# Side-chain changes in a minibinder against a DUF4105 domain-containing protein

The target was a DUF4105 domain-containing protein from the *Citrobacter freundii* complex.

Target sequence: MQSIDPFGLDTLILSGRPTDGNPLGHSAMAFTGKGVYSYATSTKRGGDVITYLTDQARRRDTTAYTIKTTPEQEKEMINYINKNYKADASDYGYITHNCATMVIDAMDQAGVARDTINTILIPKDYGGDVMPGMPSFLPSTVSMIAGMSSSASSEFLPKNGAIPTNFTNFNHE

Starting binder sequence: MKYLRQVKEGDLTQKPTEISEKEFKELADDVREYVKKLGRESRFDFNDPISLVENFFAAFGIKITLKEI

Predicted structure:
């Protein structure tokens, strides 16, 4: 049987609600067939998406946004994350280099949701008196970008809820 | 020296959480760097790190309260 790659066209943006120990919330990504990428947590890169979502559900609601991507965009995002965000999170910065900046920077690098990013984010060289947008270090900014970009595809995963099996599509084969 | 941090965003008020002096100083340093990149140094008191952090987050609709303990 001749096969083409049936994977690689969806990227998940995983938006975890704030908790006492994580007061601004948490942002992570998953890629079709490539697993989950959650910076500055115990989750290993490329780890099992069902395990990640189950662990998150023990403490908070998660909204999963699906954005259509190409295999080239997914490769570019993963390469960017691996190059610029250390796996041991030794380069972590609360405002400058965190779970939210990882998601937005990877998306911007790969041209994913770029029009929405440009609409929502503060311009890099902004020096004016009024905040013209949202900062990239907030998980809520990630959620706003993902929600405005995902045309009809989000799924609410309540705290203590079962994780739907369709998310296995994002695990490694 | 330690700090109690409490975050309130919209109707959600979280329990106060203890953070170390090291964690607080790192947060304040990050806020200073970010404010400099935005060109907004004159809007914040860089010599009052509690006020700096609280006012910085308030600009984004997040009430963060820091109290030295």

The structures and binding effects described here, however plausible, were computed and not measured.

## The helices and their connecting loop

Against the starting sequence, the R40L/F60D variant likely lost on binding. The binder's loop residue Arg40 had hydrogen-bonded to the backbone of target Gly128 and Asp129, while Phe60, on its second helix, had rested against target Ile122, Met131, Pro135 and Phe137. The variant could not be placed reliably. Leucine cannot make those side-chain bonds and aspartate brings charge to a nonpolar patch, so either mutation might have been responsible.

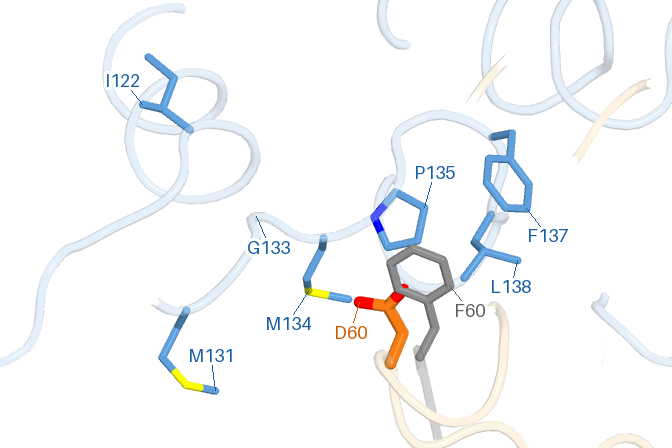
F60D near target Met131, Pro135 and Phe137, with the old side chain in gray, the new one in orange and target residues in blue. Only one of the repeated predictions is pictured each time, with dashes for its possible hydrogen bonds; some don't hold up in repeat predictions, and the text doesn't count them.

Predicted engagement of the target by the L27I/R40Q variant waned. Leu27, on the binder's first helix, had lain against target Tyr94 and Ile95. Isoleucine branches closer to the backbone, and glutamine lacks arginine's reach and charge, but an uncertain binding arrangement left both explanations open.

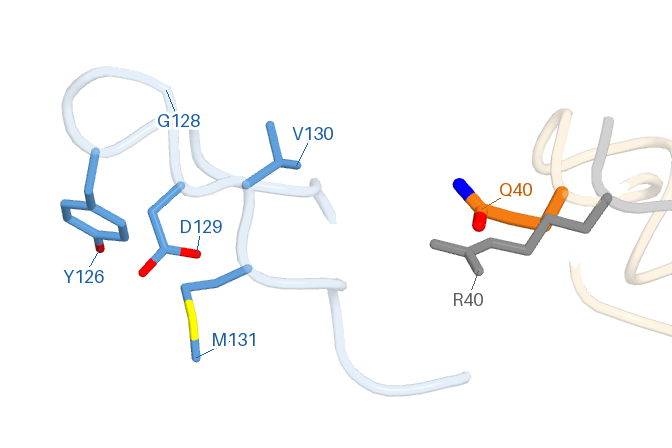
R40Q near target Gly128, Asp129 and Met131.

Once F56Y and F60Y were introduced, the modelled interaction weakened. Both phenylalanines of the second helix had touched target Phe137, and Phe56 had also met target Ile95. No dependable model of the complex emerged, although the added hydroxyl groups may have been poorly accommodated in such nonpolar surroundings.

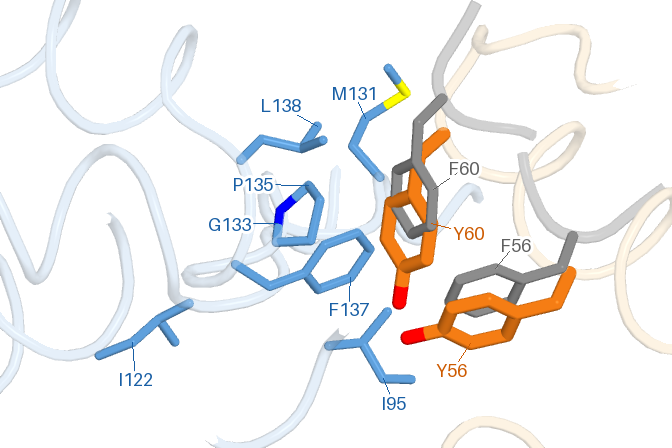
F56Y and F60Y near target Ile95, Met131, Pro135 and Phe137.

With D30A and F60L, the binder was expected to hold the target more loosely. Asp30, on the first helix, had hydrogen-bonded to the backbone of target Tyr94 and Ile95. Alanine has no group to do this, and leucine offers less surface than phenylalanine, but the variant's position on the target was again unresolved.

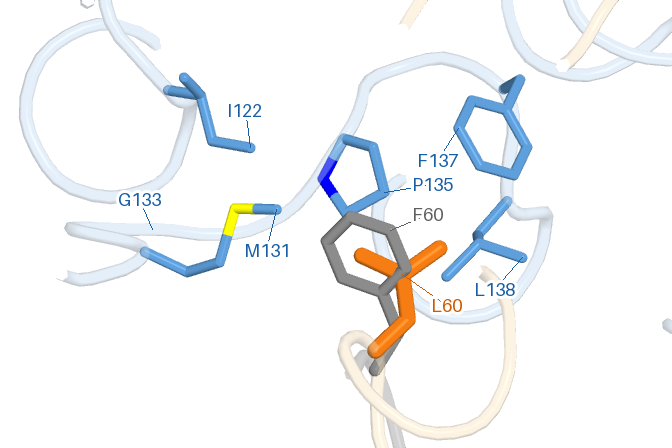
F60L near target Met131, Pro135 and Phe137, with the variant laid onto the earlier design's pose.

## The first helix and the N-terminal loop

Against the parent sequence, still the starting design, K37R likely tied on binding. This first-helix lysine had only grazed target Lys124, and arginine merely brushed target Lys124 and Thr96. Exchanging positive residues at the periphery apparently mattered little, even though binder Gln14 lost a hydrogen bond and Leu38 a packing contact. The mutation was not kept.

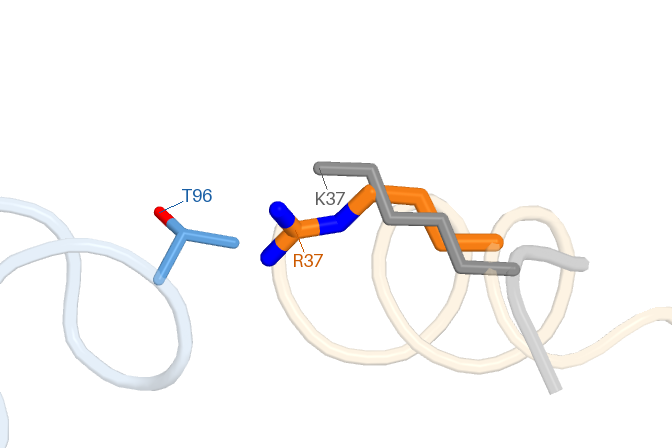
K37R near target Thr96.

Predicted engagement by the L12Q/Q14T variant intensified, and it became the parent sequence. In the binder's N-terminal loop, Gln12 stayed against target Pro18, as leucine had. Thr14 gave up glutamine's hydrogen bond to the backbone of target Pro23 but nestled against both Pro23 and Asp20. Binder Arg5 gained a bond to the Asp20 backbone, whereas Arg40 lost its backbone bonds and Leu38 left target Met131. A closer fit between the loops may have outweighed these losses, though neither mutation could be credited alone.

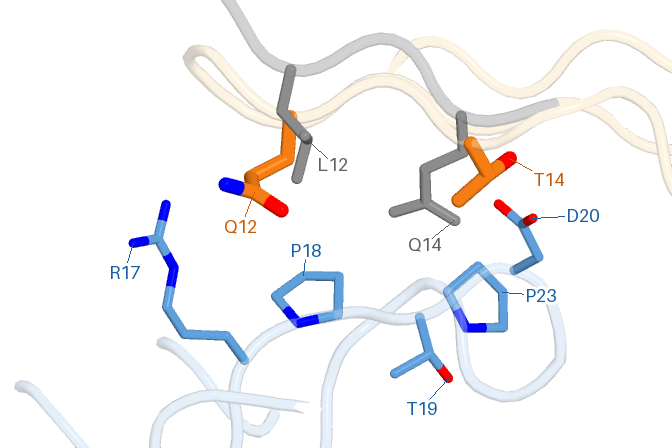
L12Q and Q14T near target Pro18, Asp20 and Pro23.

Once E26T and F60I were introduced, the computed interaction weakened. Thr26, on the first helix, preserved glutamate's contact with target Tyr94. Ile60 still met target Pro135 and Phe137 and also reached Met131. The contacts thus did not explain the decline, although both new side chains branch at the β-carbon, which helices tend to disfavor.

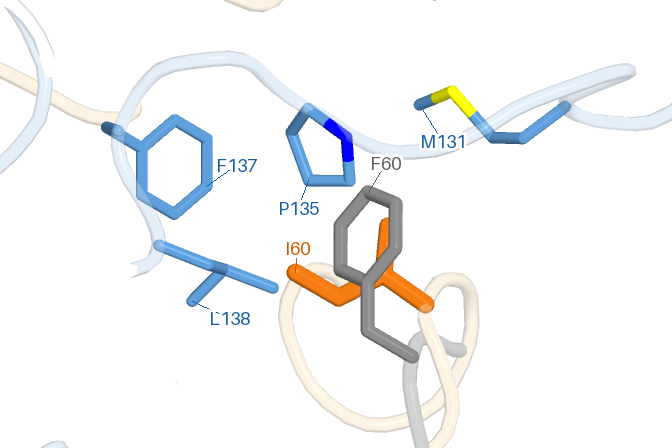
F60I near target Met131, Pro135 and Phe137.

With L38R, the binder was predicted to bind more tightly, and the mutation was carried forward. Leu38, on the first helix, had by then no consistent partner, while arginine lightly touched target Lys124, Tyr126 and Gly127. Binder Asp30 also gained a bond to the backbone of target Ile95, and Phe57 a contact with target Leu24. A long polar side chain may have suited this edge better, with some of the benefit arising indirectly.

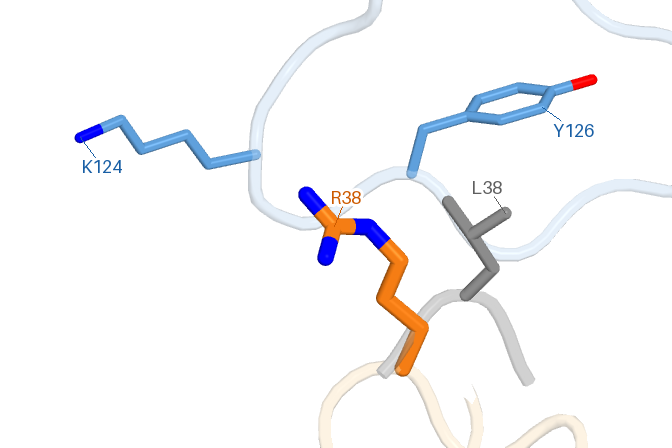
L38R near target Lys124 and Tyr126.

## The strands and neighboring positions

Against this parent sequence, V7A/F60H likely lost on binding by a wide margin. Val7, on the binder's first strand, had covered target Pro23, and Phe60 had met target Ile122, Pro135 and Phe137. The variant had no trustworthy placement. Alanine's small size and histidine's polarity could each have undermined a nonpolar contact.

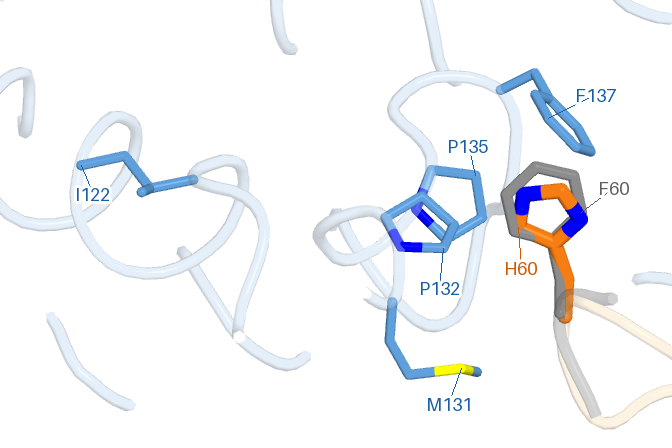
F60H near target Ile122, Met131, Pro135 and Phe137.

Predicted engagement by the T17Q variant waned. Thr17, on the second strand, had hydrogen-bonded to the backbone of target Asp20, a residue that glutamine only skimmed. The longer, more flexible side chain presumably fitted this close approach less well.

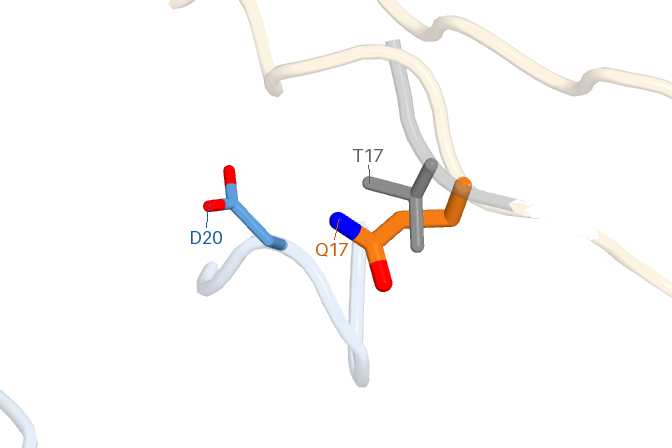
T17Q beside target Asp20.

Once E23A was introduced, the modelled interaction weakened sharply. Glutamate and alanine at this first-helix position both made only glancing contact with target Tyr94, so the local contacts did not account for the result. Elsewhere, binder Glu33 parted from target Thr96 and Phe57 from target Ile95, suggesting an indirect effect on how the helices sat.

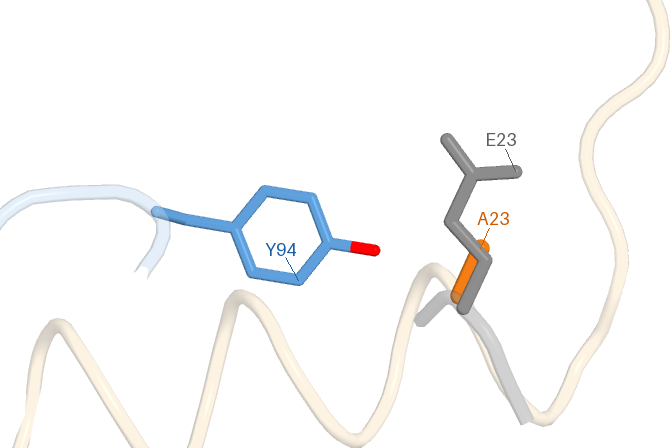
E23A near target Tyr94.

With E9S and K15Y, both in the N-terminal loop, the binder was expected to bind far more loosely. Glu9 had hydrogen-bonded to target Ser140, but the shorter serine found no lasting partner. Tyr15 retained lysine's packing and main-chain hydrogen bond with target Asp20, although it removed a positive charge near that acid. Binder Glu33 again left target Thr96. The missing Ser140 bond was a plausible cause, but was not isolated.

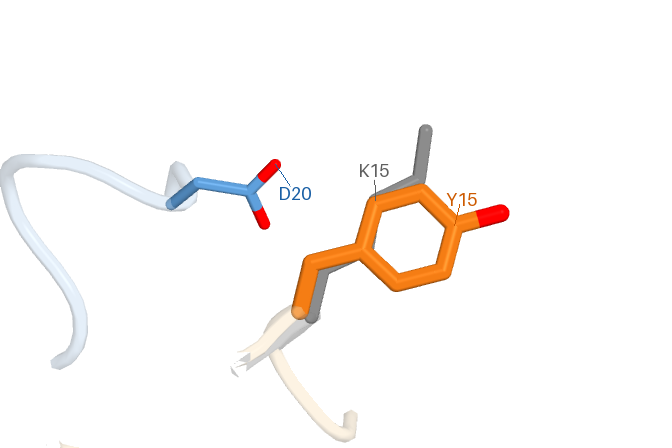
K15Y beside target Asp20.

## The surface around target Tyr94 to Thr96

Against the parent sequence, F56K likely tied on binding. Lysine abandoned the phenylalanine's contacts with target Ile95 and Phe137 and formed no stable replacement. Binder Leu27 and Asp30 also lost packing against Ile95, and Thr17 lost its hydrogen bond, while Tyr34 gained target Thr96. The contacts did not explain so neutral an outcome, which implied that the ring at position 56 was dispensable. The mutation was not retained.

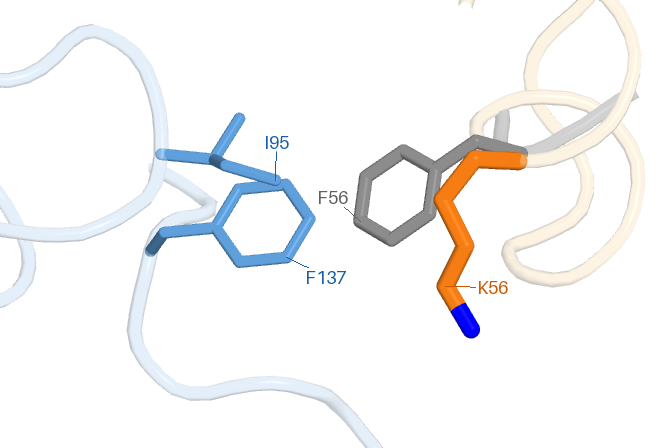
F56K near target Ile95 and Phe137.

Predicted engagement by the E9I/D30Q variant waned steeply. Ile9 traded the hydrogen bond to target Ser140 for contact with target Leu24. Gln30 kept aspartate's packing and its bonds to the backbone of target Tyr94 and Ile95, but lost those to the backbone and side chain of Thr96. Binder Gln12 gained a bond to target Pro18, yet Arg5, Leu27 and Glu33 each lost an interaction. The disrupted hydrogen bonding at either mutated site could have contributed.

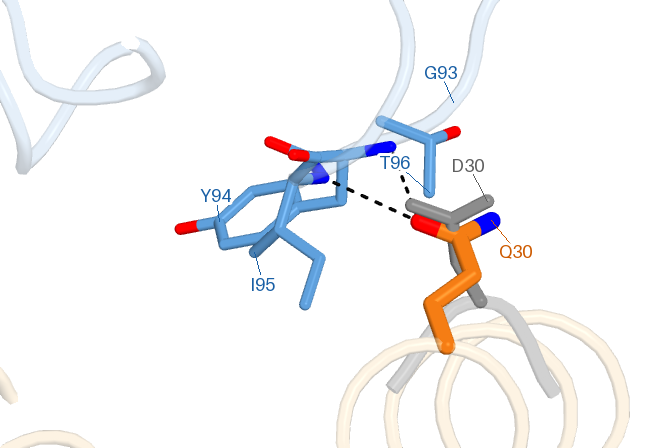
D30Q near target Gly93, Tyr94, Ile95 and Thr96.

Once E26D and E33K were introduced, the computed interaction strengthened, and this variant became the parent sequence. On the first helix, Asp26 still lay against target Tyr94 and Lys33 against target Thr96, while Thr17 lost its hydrogen bond on the second strand. No new contact explained the gain. Lysine at position 33 may have relieved repulsion near binder Asp30, but its effect could not be separated from that of Asp26.

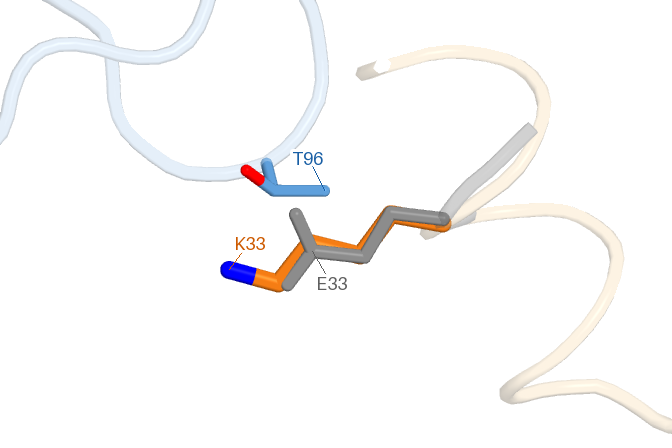
E33K beside target Thr96.

With L27D and F60L, the binder was predicted to bind more loosely. Asp27 kept target Tyr94 but lost Ile95, and Leu60 kept target Pro135 and Phe137 but lost Met131. Binder Thr17 regained its bond, and Asp30 and Phe57 packed against Tyr94, while Arg5, Asp26 and Lys33 each lost an interaction. Reduced nonpolar coverage at one or both mutated sites probably contributed, and the parent sequence was retained.

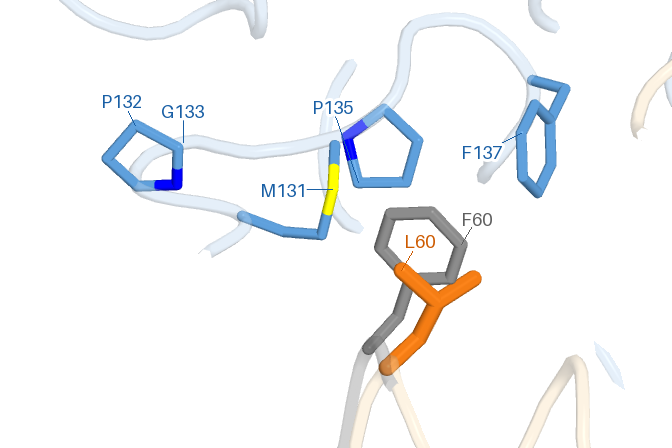
F60L near target Met131, Pro135 and Phe137.

## What the predictions favored

The best design carried L12Q, Q14T, E26D, E33K and L38R. Its predicted binding was far better than that of the starting design, and its interface was modelled with confidence.

Final binder sequence: MKYLRQVKEGDQTTKPTEISEKEFKDLADDVRKYVKKRGRESRFDFNDPISLVENFFAAFGIKITLKEI

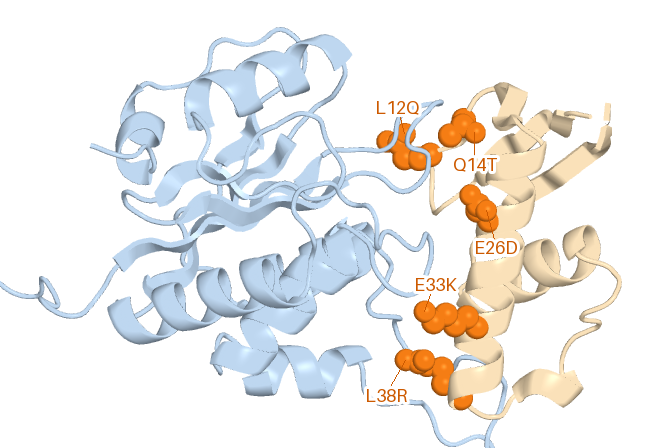
The final complex, with the target in pale blue, the binder in pale orange and side chains that differ from the start as orange spheres.

The predictions favored nonpolar coverage of target Ile95 by binder Leu27, Val31, Tyr34 and Phe57, and of target Met131, Pro135 and Phe137 by Phe60. Every variant that replaced Phe60 fared worse, although each carried a second mutation. Phe56, by contrast, tolerated lysine.

Around this core, the favored polar residues were Asp30, bonded to target Tyr94 through Thr96, and Glu9, bonded to target Ser140, though neither was tested alone. Along target Pro18 to Pro23, the models preferred Gln12 paired with a compact Thr14, supported by Arg5, Val7 and Lys15. They also favored the Asp26/Lys33 pair and arginine at position 38, which finally rested against target Met131.

The clearest changes to avoid were glutamine at binder position 17 and alanine at position 23, each unfavorable by itself. With less certainty, the predictions also argued against removing the acids at positions 9 and 30 or placing smaller or more polar side chains at positions 27 and 60.